Researcher: The target is a single-stranded DNA binding protein from Nemalion: MQYCLLTIQIMTWPEKIRISSKSIKSHFFVKLLNAKQGKECYYLSAISSGTEAETIFNSYEKGDYLIVEGNIINFITPTYSGLLLLISKEHPIFVHS

The starting design is a 72-residue minibinder: DEDEEFREKLLIELIEAISIALRRQGERKKRSVTISEEAVEEKIKKLQELMKEKGKISQEEILEIAKEFIKQ

In silico complex, binder last:
Amino acid sequence: MQYCLLTIQIMTWPEKIRISSKSIKSHFFVKLLNAKQGKECYYLSAISSGTEAETIFNSYEKGDYLIVEGNIINFITPTYSGLLLLISKEHPIFVHS
Amino acid sequence: DEDEEFREKLLIELIEAISIALRRQGERKKRSVTISEEAVEEKIKKLQELMKEKGKISQEEILEIAKEFIKQ
């Protein structure tokens, strides 16, 4: 899967898992807003790492929209098969009203 | 090699399982946990052995292991 720029909606509260001082992950589910209607699943499990994980965990909540850079991969584990979004960078969507 | 790739898949699945377990604790409203690298390695080796013995890991098994990180 190519490196993509995607607009997403966060569908669950992000969770943070810190493993040692240098390994931080954030996990949550997302809905792809750039996905074409009539295609496959819109929902993905999403994982971000490091500074981006900390930023997402601290600054975003369920229901928020943001733009991310990352890769969508086919993820096959011993328990399931599905798509996983690996987030490399997040970009806020600023809205003034 | 393929063992390292499989280890990475197990790690990601464990991270997802920990996240699910954290979400199920909703009353605490804590959405984070810190775990040691050694504890992660221990659980990954346990999962690897389960795969070698049984050829599969059930979702219930990985969730029970993940819960051990957030009870204490």

Where do they meet?

Modeller: The binder's first helix lies across the target's sheet, reaching the loop from Phe75 to Tyr80, while a binder strand pairs with the target's Lys16 and Arg18. All structures and outcomes here are computed, with no experiment behind them. Substitutions are always in the binder, and the partners they touch belong to the target.

Researcher: Ser19 in the first helix touches Glu15 and hydrogen-bonds to His27. Ile35 in the strand rests on Ile17 and Ile19. What happens with S19N and I35Q?

Modeller: Predicted affinity decreases sharply, and no reliable complex emerges. Asparagine may crowd His27, or glutamine may be too polar for the two isoleucines.

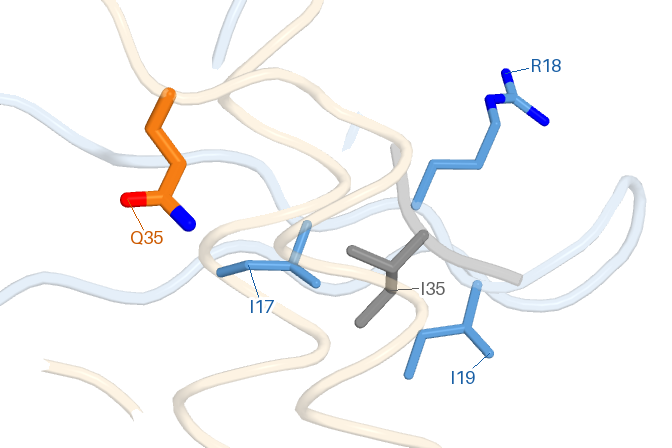
I35Q near target Ile17, Arg18 and Ile19, overlaid on the earlier pose, with the old side chain gray, the new one orange and target residues blue. Only one of the repeated predictions is pictured each time, with dashes for its possible hydrogen bonds; the text follows the consensus of the predictions, so the two can differ.

Researcher: Helix residue Ile18 and strand residue Val33 both touch Ile17. How do I18V and V33A fare?

Modeller: There is a large decrease in predicted affinity, with no dependable pose. Both side chains shrink, probably leaving Ile17 poorly covered.

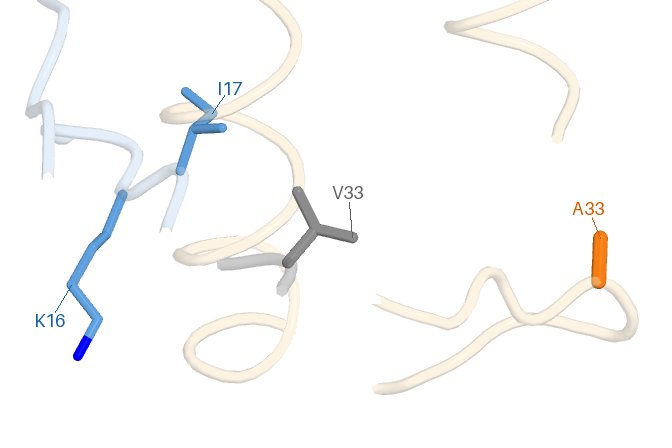
V33A beside target Lys16 and Ile17, overlaid on the earlier pose.

Researcher: Leu10 in the first helix and Ile57 in a loop both lean on Pro78. What about L10M with I57T?

Modeller: Predicted affinity decreases steeply, and the binder's placement becomes uncertain. A more flexible side chain and a more polar one could together loosen this hydrophobic patch.

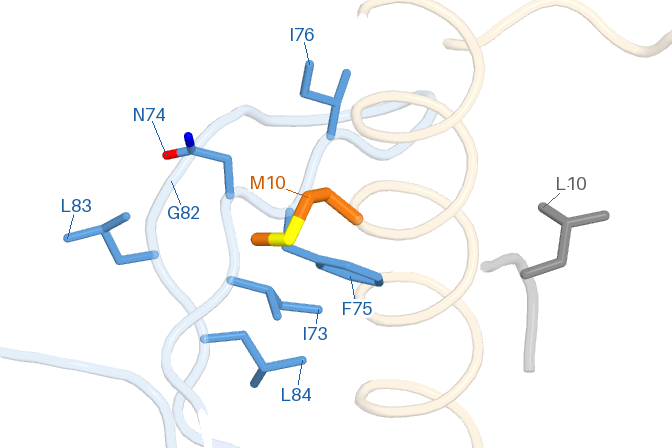
L10M overlaid on the earlier pose, with target Ile73 to Ile76 and Gly82 to Leu84.

Researcher: Take E13H, S19P and R31N. Glu13 in the helix hydrogen-bonds to Thr77 and Thr79, Ser19 to His27, and Arg31 in the strand lies against Trp13, Glu15 and Phe57.

Modeller: This mutant has no trustworthy pose, and predicted affinity decreases greatly. Proline is a natural suspect because it disrupts helices, though nothing isolates it.

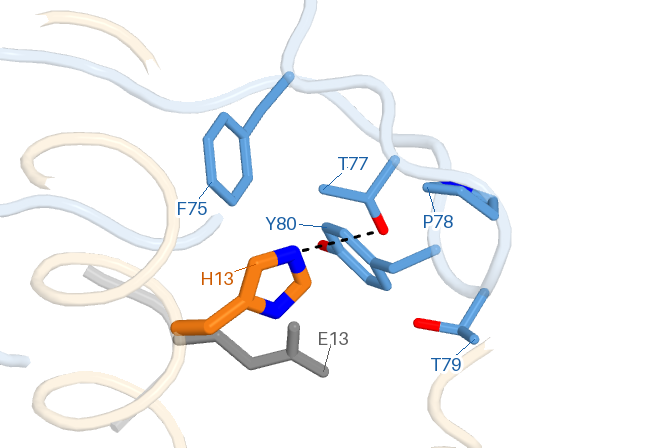
E13H with target Phe75 and Thr77 to Tyr80.

Researcher: Leu11 in the helix only grazes Ile19. Arg31, besides its packing, bonds to the backbones of Pro14 and Lys16. What do L11Y and R31S do?

Modeller: Predicted affinity increases, making this the running best. Tyr11 reaches Ile19 and Lys25. Ser31 keeps the Lys16 pairing and bonds through its backbone to Glu15, while the binder's Lys30 settles against Pro14. Binder residues Leu10 and Ile57 leave Pro78. The larger ring, the less crowded strand, or both could be responsible.

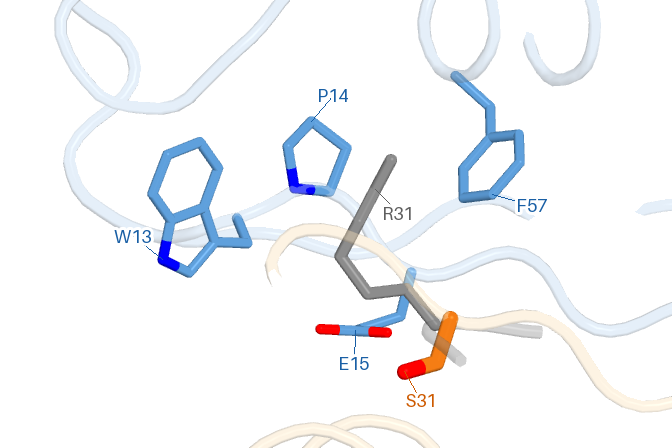
R31S near target Trp13, Pro14, Glu15 and Phe57.

Researcher: On that background, what about V33F alone? Val33 touches Ile17, and its backbone pairs with Lys16 and Arg18.

Modeller: Predicted affinity decreases. The pairing survives, but Phe33 loses Ile17, and the binder's Leu22 and Val40 lose Glu15 and Ile19 respectively. The ring seems too bulky to sit where valine does.

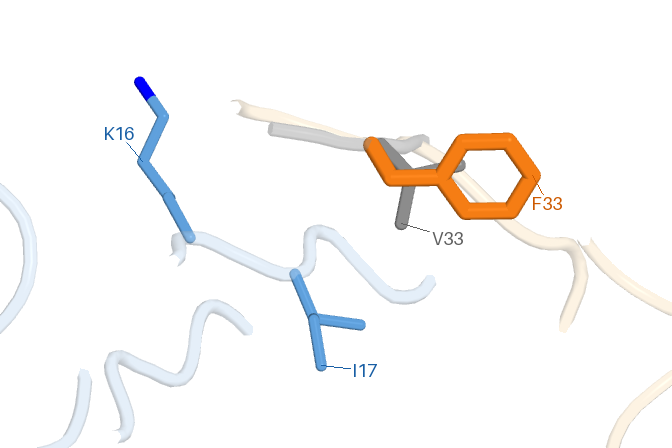
V33F beside target Lys16 and Ile17.

Researcher: I12N, E13D and R23E all lie in the first helix. Ile12 touches Phe75 and Leu84, Glu13 bonds to Thr77 and Thr79, and Arg23 meets Thr12 and Glu15.

Modeller: A large decrease in predicted affinity follows, without a credible pose. Asparagine brings polarity to a hydrophobic patch, aspartate shortens the reach, and Glu23 may repel the target's Glu15. Any of these could contribute.

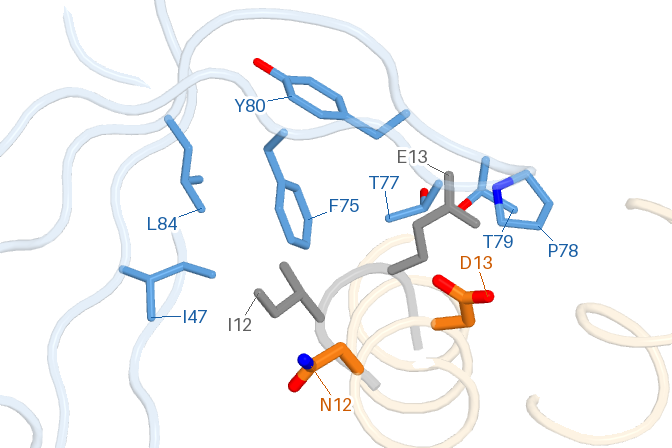
E13D and I12N with target Ile47, Phe75, Thr77 to Tyr80 and Leu84.

Researcher: And E13L with S19A? The old side chains hydrogen-bond to the loop threonines and His27, respectively.

Modeller: Predicted affinity is essentially unchanged, so the running best stays. Leu13 rests on Phe75, Ala19 still touches His27, and the binder's Arg23 gains a bond to the His27 backbone. The lost hydrogen bonds appear dispensable in this combination.

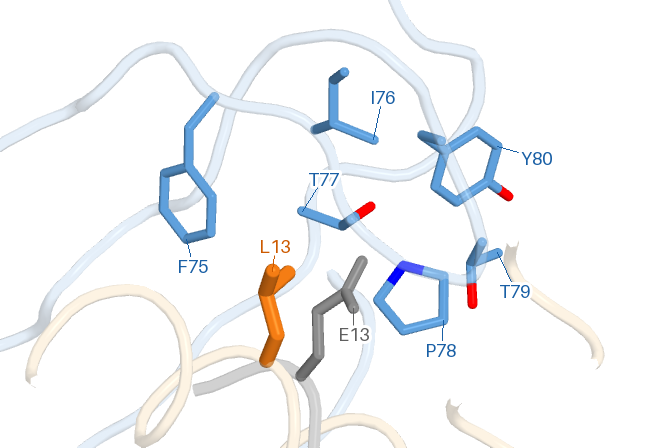
E13L with target residues Phe75 to Tyr80.

Researcher: What comes of R23Y and V33M, where Arg23 contacts Thr12 and Glu15, and Val33 contacts Ile17?

Modeller: Predicted affinity decreases. Tyr23 keeps Thr12 but loses Glu15, and has no positive charge to complement it. Met33 retains the strand pairing but loses Ile17, as phenylalanine does. Either loss may matter.

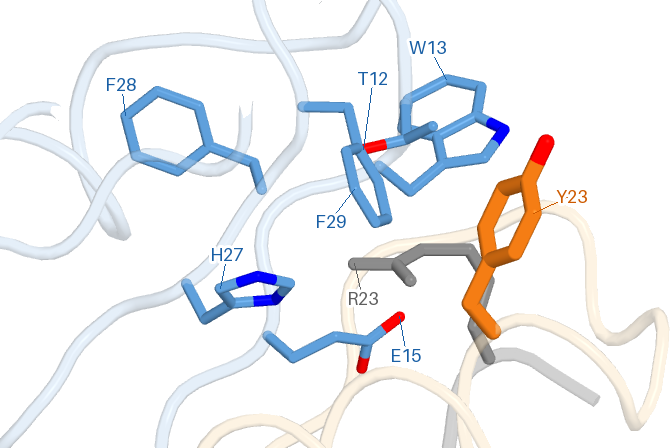
R23Y with target Thr12, Trp13, Glu15 and His27 to Phe29.

Researcher: Consider I12V and K30D. Ile12 sits on Phe75 and Leu84. Lys30, in a loop, lies against Trp13, Pro14 and Phe57 and bonds to the backbones of Phe57 and Tyr60.

Modeller: Predicted affinity holds about level, and neither substitution is kept. Val12 retains only Phe75, and Asp30 just brushes Phe57. The binder's Glu27 gains contact with Trp13 and a salt bridge to Lys62, which may compensate.

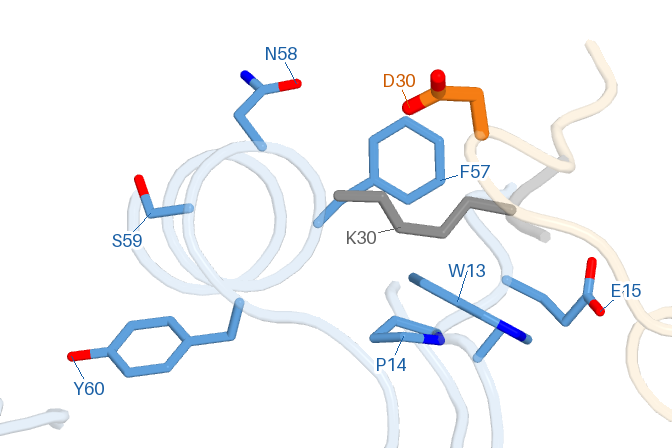
K30D with target Trp13 to Glu15 and Phe57 to Tyr60.

Researcher: How about S19Y and S31R? Ser19 sits against Glu15 and His27, and Ser31 uses its backbone to bond with Glu15 and Lys16.

Modeller: Predicted affinity decreases heavily, leaving no convincing pose. Arg31 is present in the starting design, so suspicion falls more on tyrosine, which probably overfills the space beside His27.

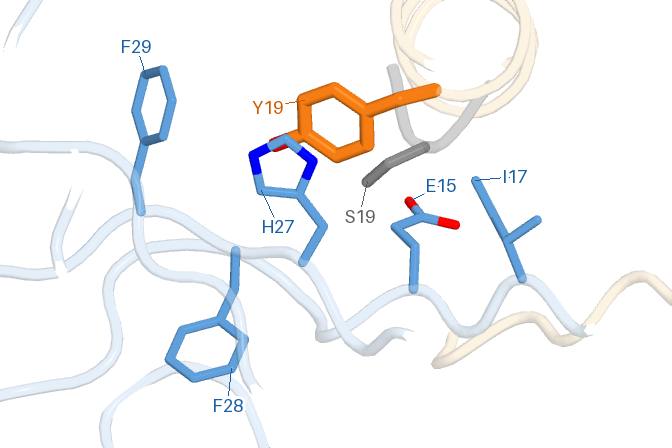
S19Y with target Glu15, Ile17 and His27 to Phe29.

Researcher: K9R, S19D and S31N alter those same serines, plus helix residue Lys9, which touches Phe75 and Thr77 and bonds to the Ile76 backbone. What is the result?

Modeller: The complex cannot be placed reliably, and the decrease in predicted affinity is large. Asp19 would put negative charge near the target's Glu15, although the other substitutions may share the blame.

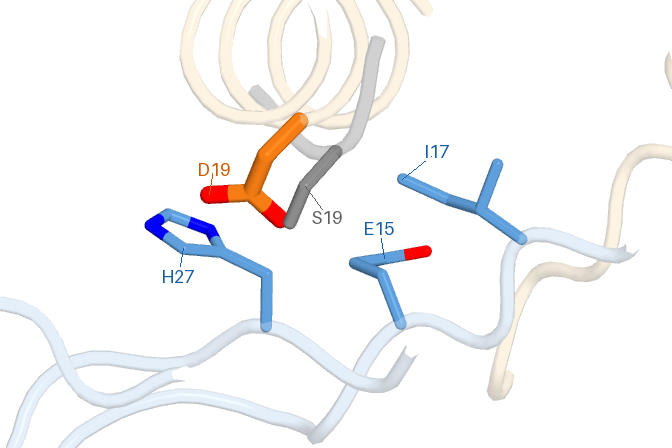
S19D near target Glu15, Ile17 and His27.

Researcher: What does K30I do by itself, given that Lys30 spans Trp13, Pro14 and Phe57 and bonds to the target's backbone?

Modeller: It decreases predicted affinity. Ile30 merely skims Glu15, and the binder's Ser31 loses its bond to that residue. Isoleucine lacks lysine's reach and amino group. Aspartate does too, but the K30D mutant has new contacts through binder Glu27 that are absent here.

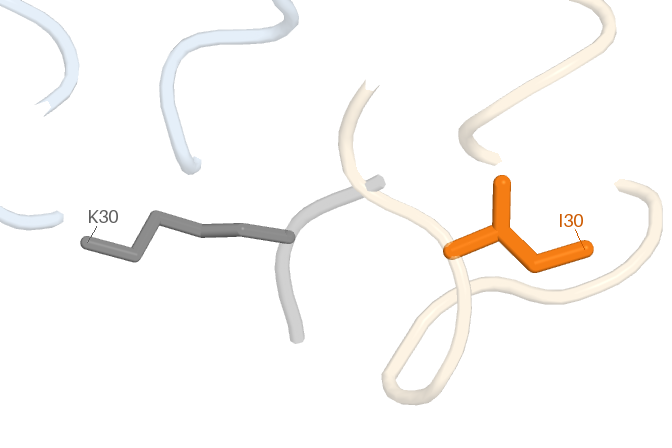
K30I, with the old binder overlaid on the new pose and no target residue close enough to draw.

Researcher: Take I12L, V33I and Q59R. Ile12 touches Phe75 and Leu84, Val33 touches Ile17, and Gln59 in the third helix touches Tyr80.

Modeller: Predicted affinity increases, and all three join the running best. Leu12 trades Phe75 for Leu86 while keeping Leu84. Ile33 preserves both the pairing and the Ile17 contact, and Arg59 hardly reaches Tyr80. A closer hydrophobic fit is plausible, but no single substitution can take the credit.

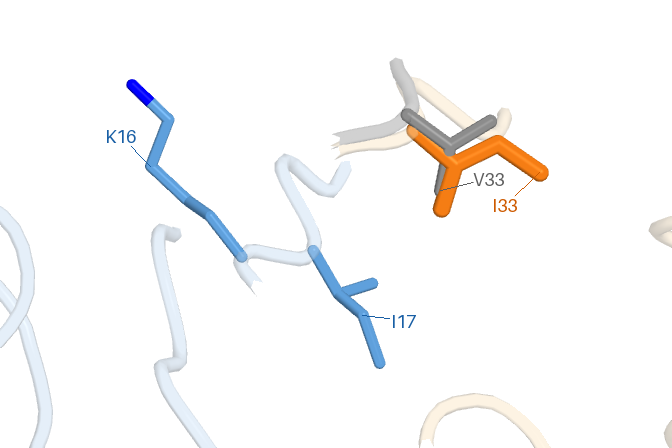
V33I beside target Lys16 and Ile17.

Researcher: What about Y11F, E13W and E60R? Tyr11 lies on Ile19 and Lys25, Glu13 now bonds to Ile76 and Thr77, and Glu60 in the third helix has no lasting partner.

Modeller: Predicted affinity barely moves, so the running best stands. Phe11 keeps the same partners, suggesting that the ring matters more than the hydroxyl. Trp13 of the binder rests on Thr77 and Pro78, and Arg60 stays free. The binder's Glu16 shifts its bonding from Ser45 to Thr77 and Thr79, perhaps standing in for Glu13.

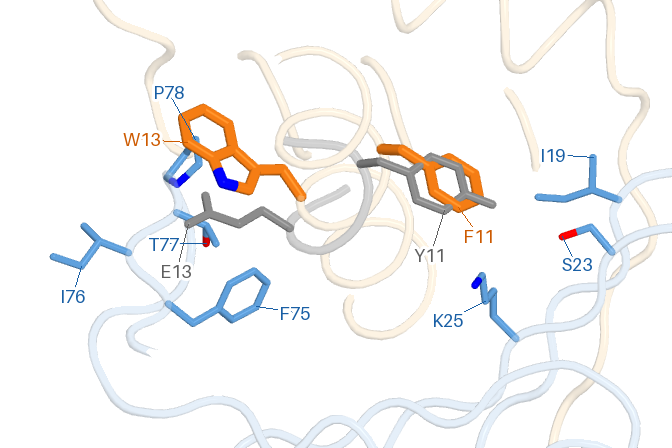
E13W and Y11F with target Ile19, Ser23, Lys25 and Phe75 to Pro78.

Researcher: Gly26 sits in a binder loop without any persistent target contact. What does G26N do?

Modeller: Predicted affinity increases, and this mutant becomes the running best. Asn26 has no stable partner either, so the contacts do not explain the gain. An effect on loop shape is possible.

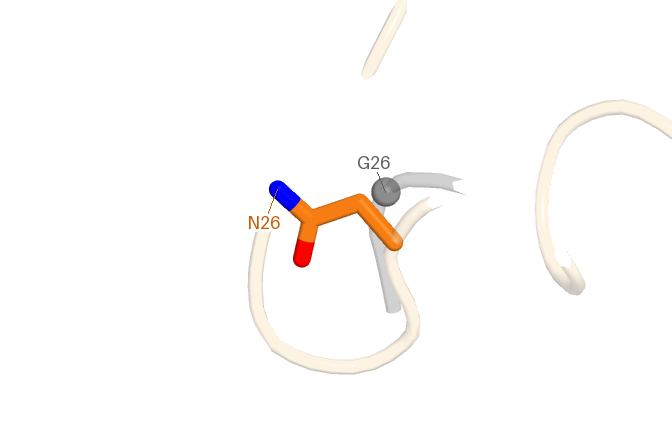
G26N, with no target residue near enough to draw.

Researcher: And L12V, K29V and I57N? Leu12 now nestles against Ile47, Leu84 and Leu86. In the loops, Lys29 grazes Trp13 and Glu15, and Ile57 grazes Thr77 and Pro78.

Modeller: Predicted affinity decreases sharply, with no reliable pose. Valine may underfill the patch, but it is tolerated alongside K30D, so the loop substitutions are also suspects. Both mutants that make position 57 polar fare badly, though neither isolates it.

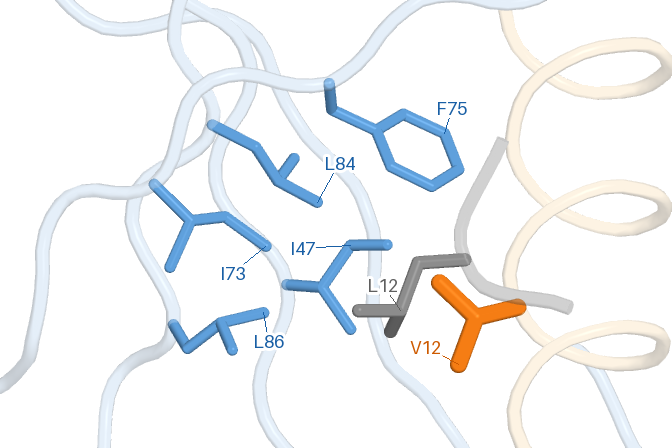
L12V with target Ile47, Ile73, Phe75, Leu84 and Leu86.

Researcher: Which design is best overall?

Modeller: The one carrying L11Y, I12L, G26N, R31S, V33I and Q59R. Its modelled interface is confident, and predicted affinity increases greatly over the start. Its sequence is: DEDEEFREKLYLELIEAISIALRRQNERKKSSITISEEAVEEKIKKLQELMKEKGKISREEILEIAKEFIKQ

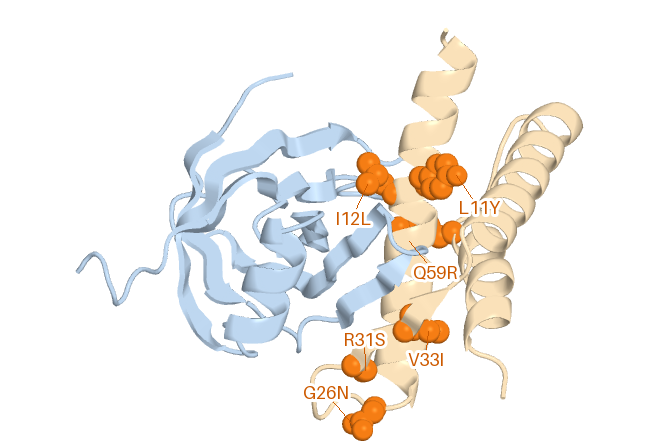
The final complex, with the target pale blue, the binder pale orange and side chains that differ from the start as orange spheres.

Researcher: So what does this target want from a binder?

Modeller: The predictions favor a binder strand paired with the target's Lys16 and Arg18, with branched hydrophobic side chains at binder positions 33 and 35 covering Ile17 and Ile19. In the helix, they favor leucine at 12 against Ile47, Leu84 and Leu86, a small residue at 19 beside His27, and arginine at 23 near Glu15. Lysine suits position 30, and an aromatic at 11 with serine at 31 does well as a pair. Position 13 accepts leucine or tryptophan in the combinations tried.

The predictions argue against phenylalanine at 33 and isoleucine at 30. Less certainly, because the substitutions come in groups, they also disfavor bulk or proline at 19, negative charge near the target's Glu15, and polar side chains at 12, 35 or 57.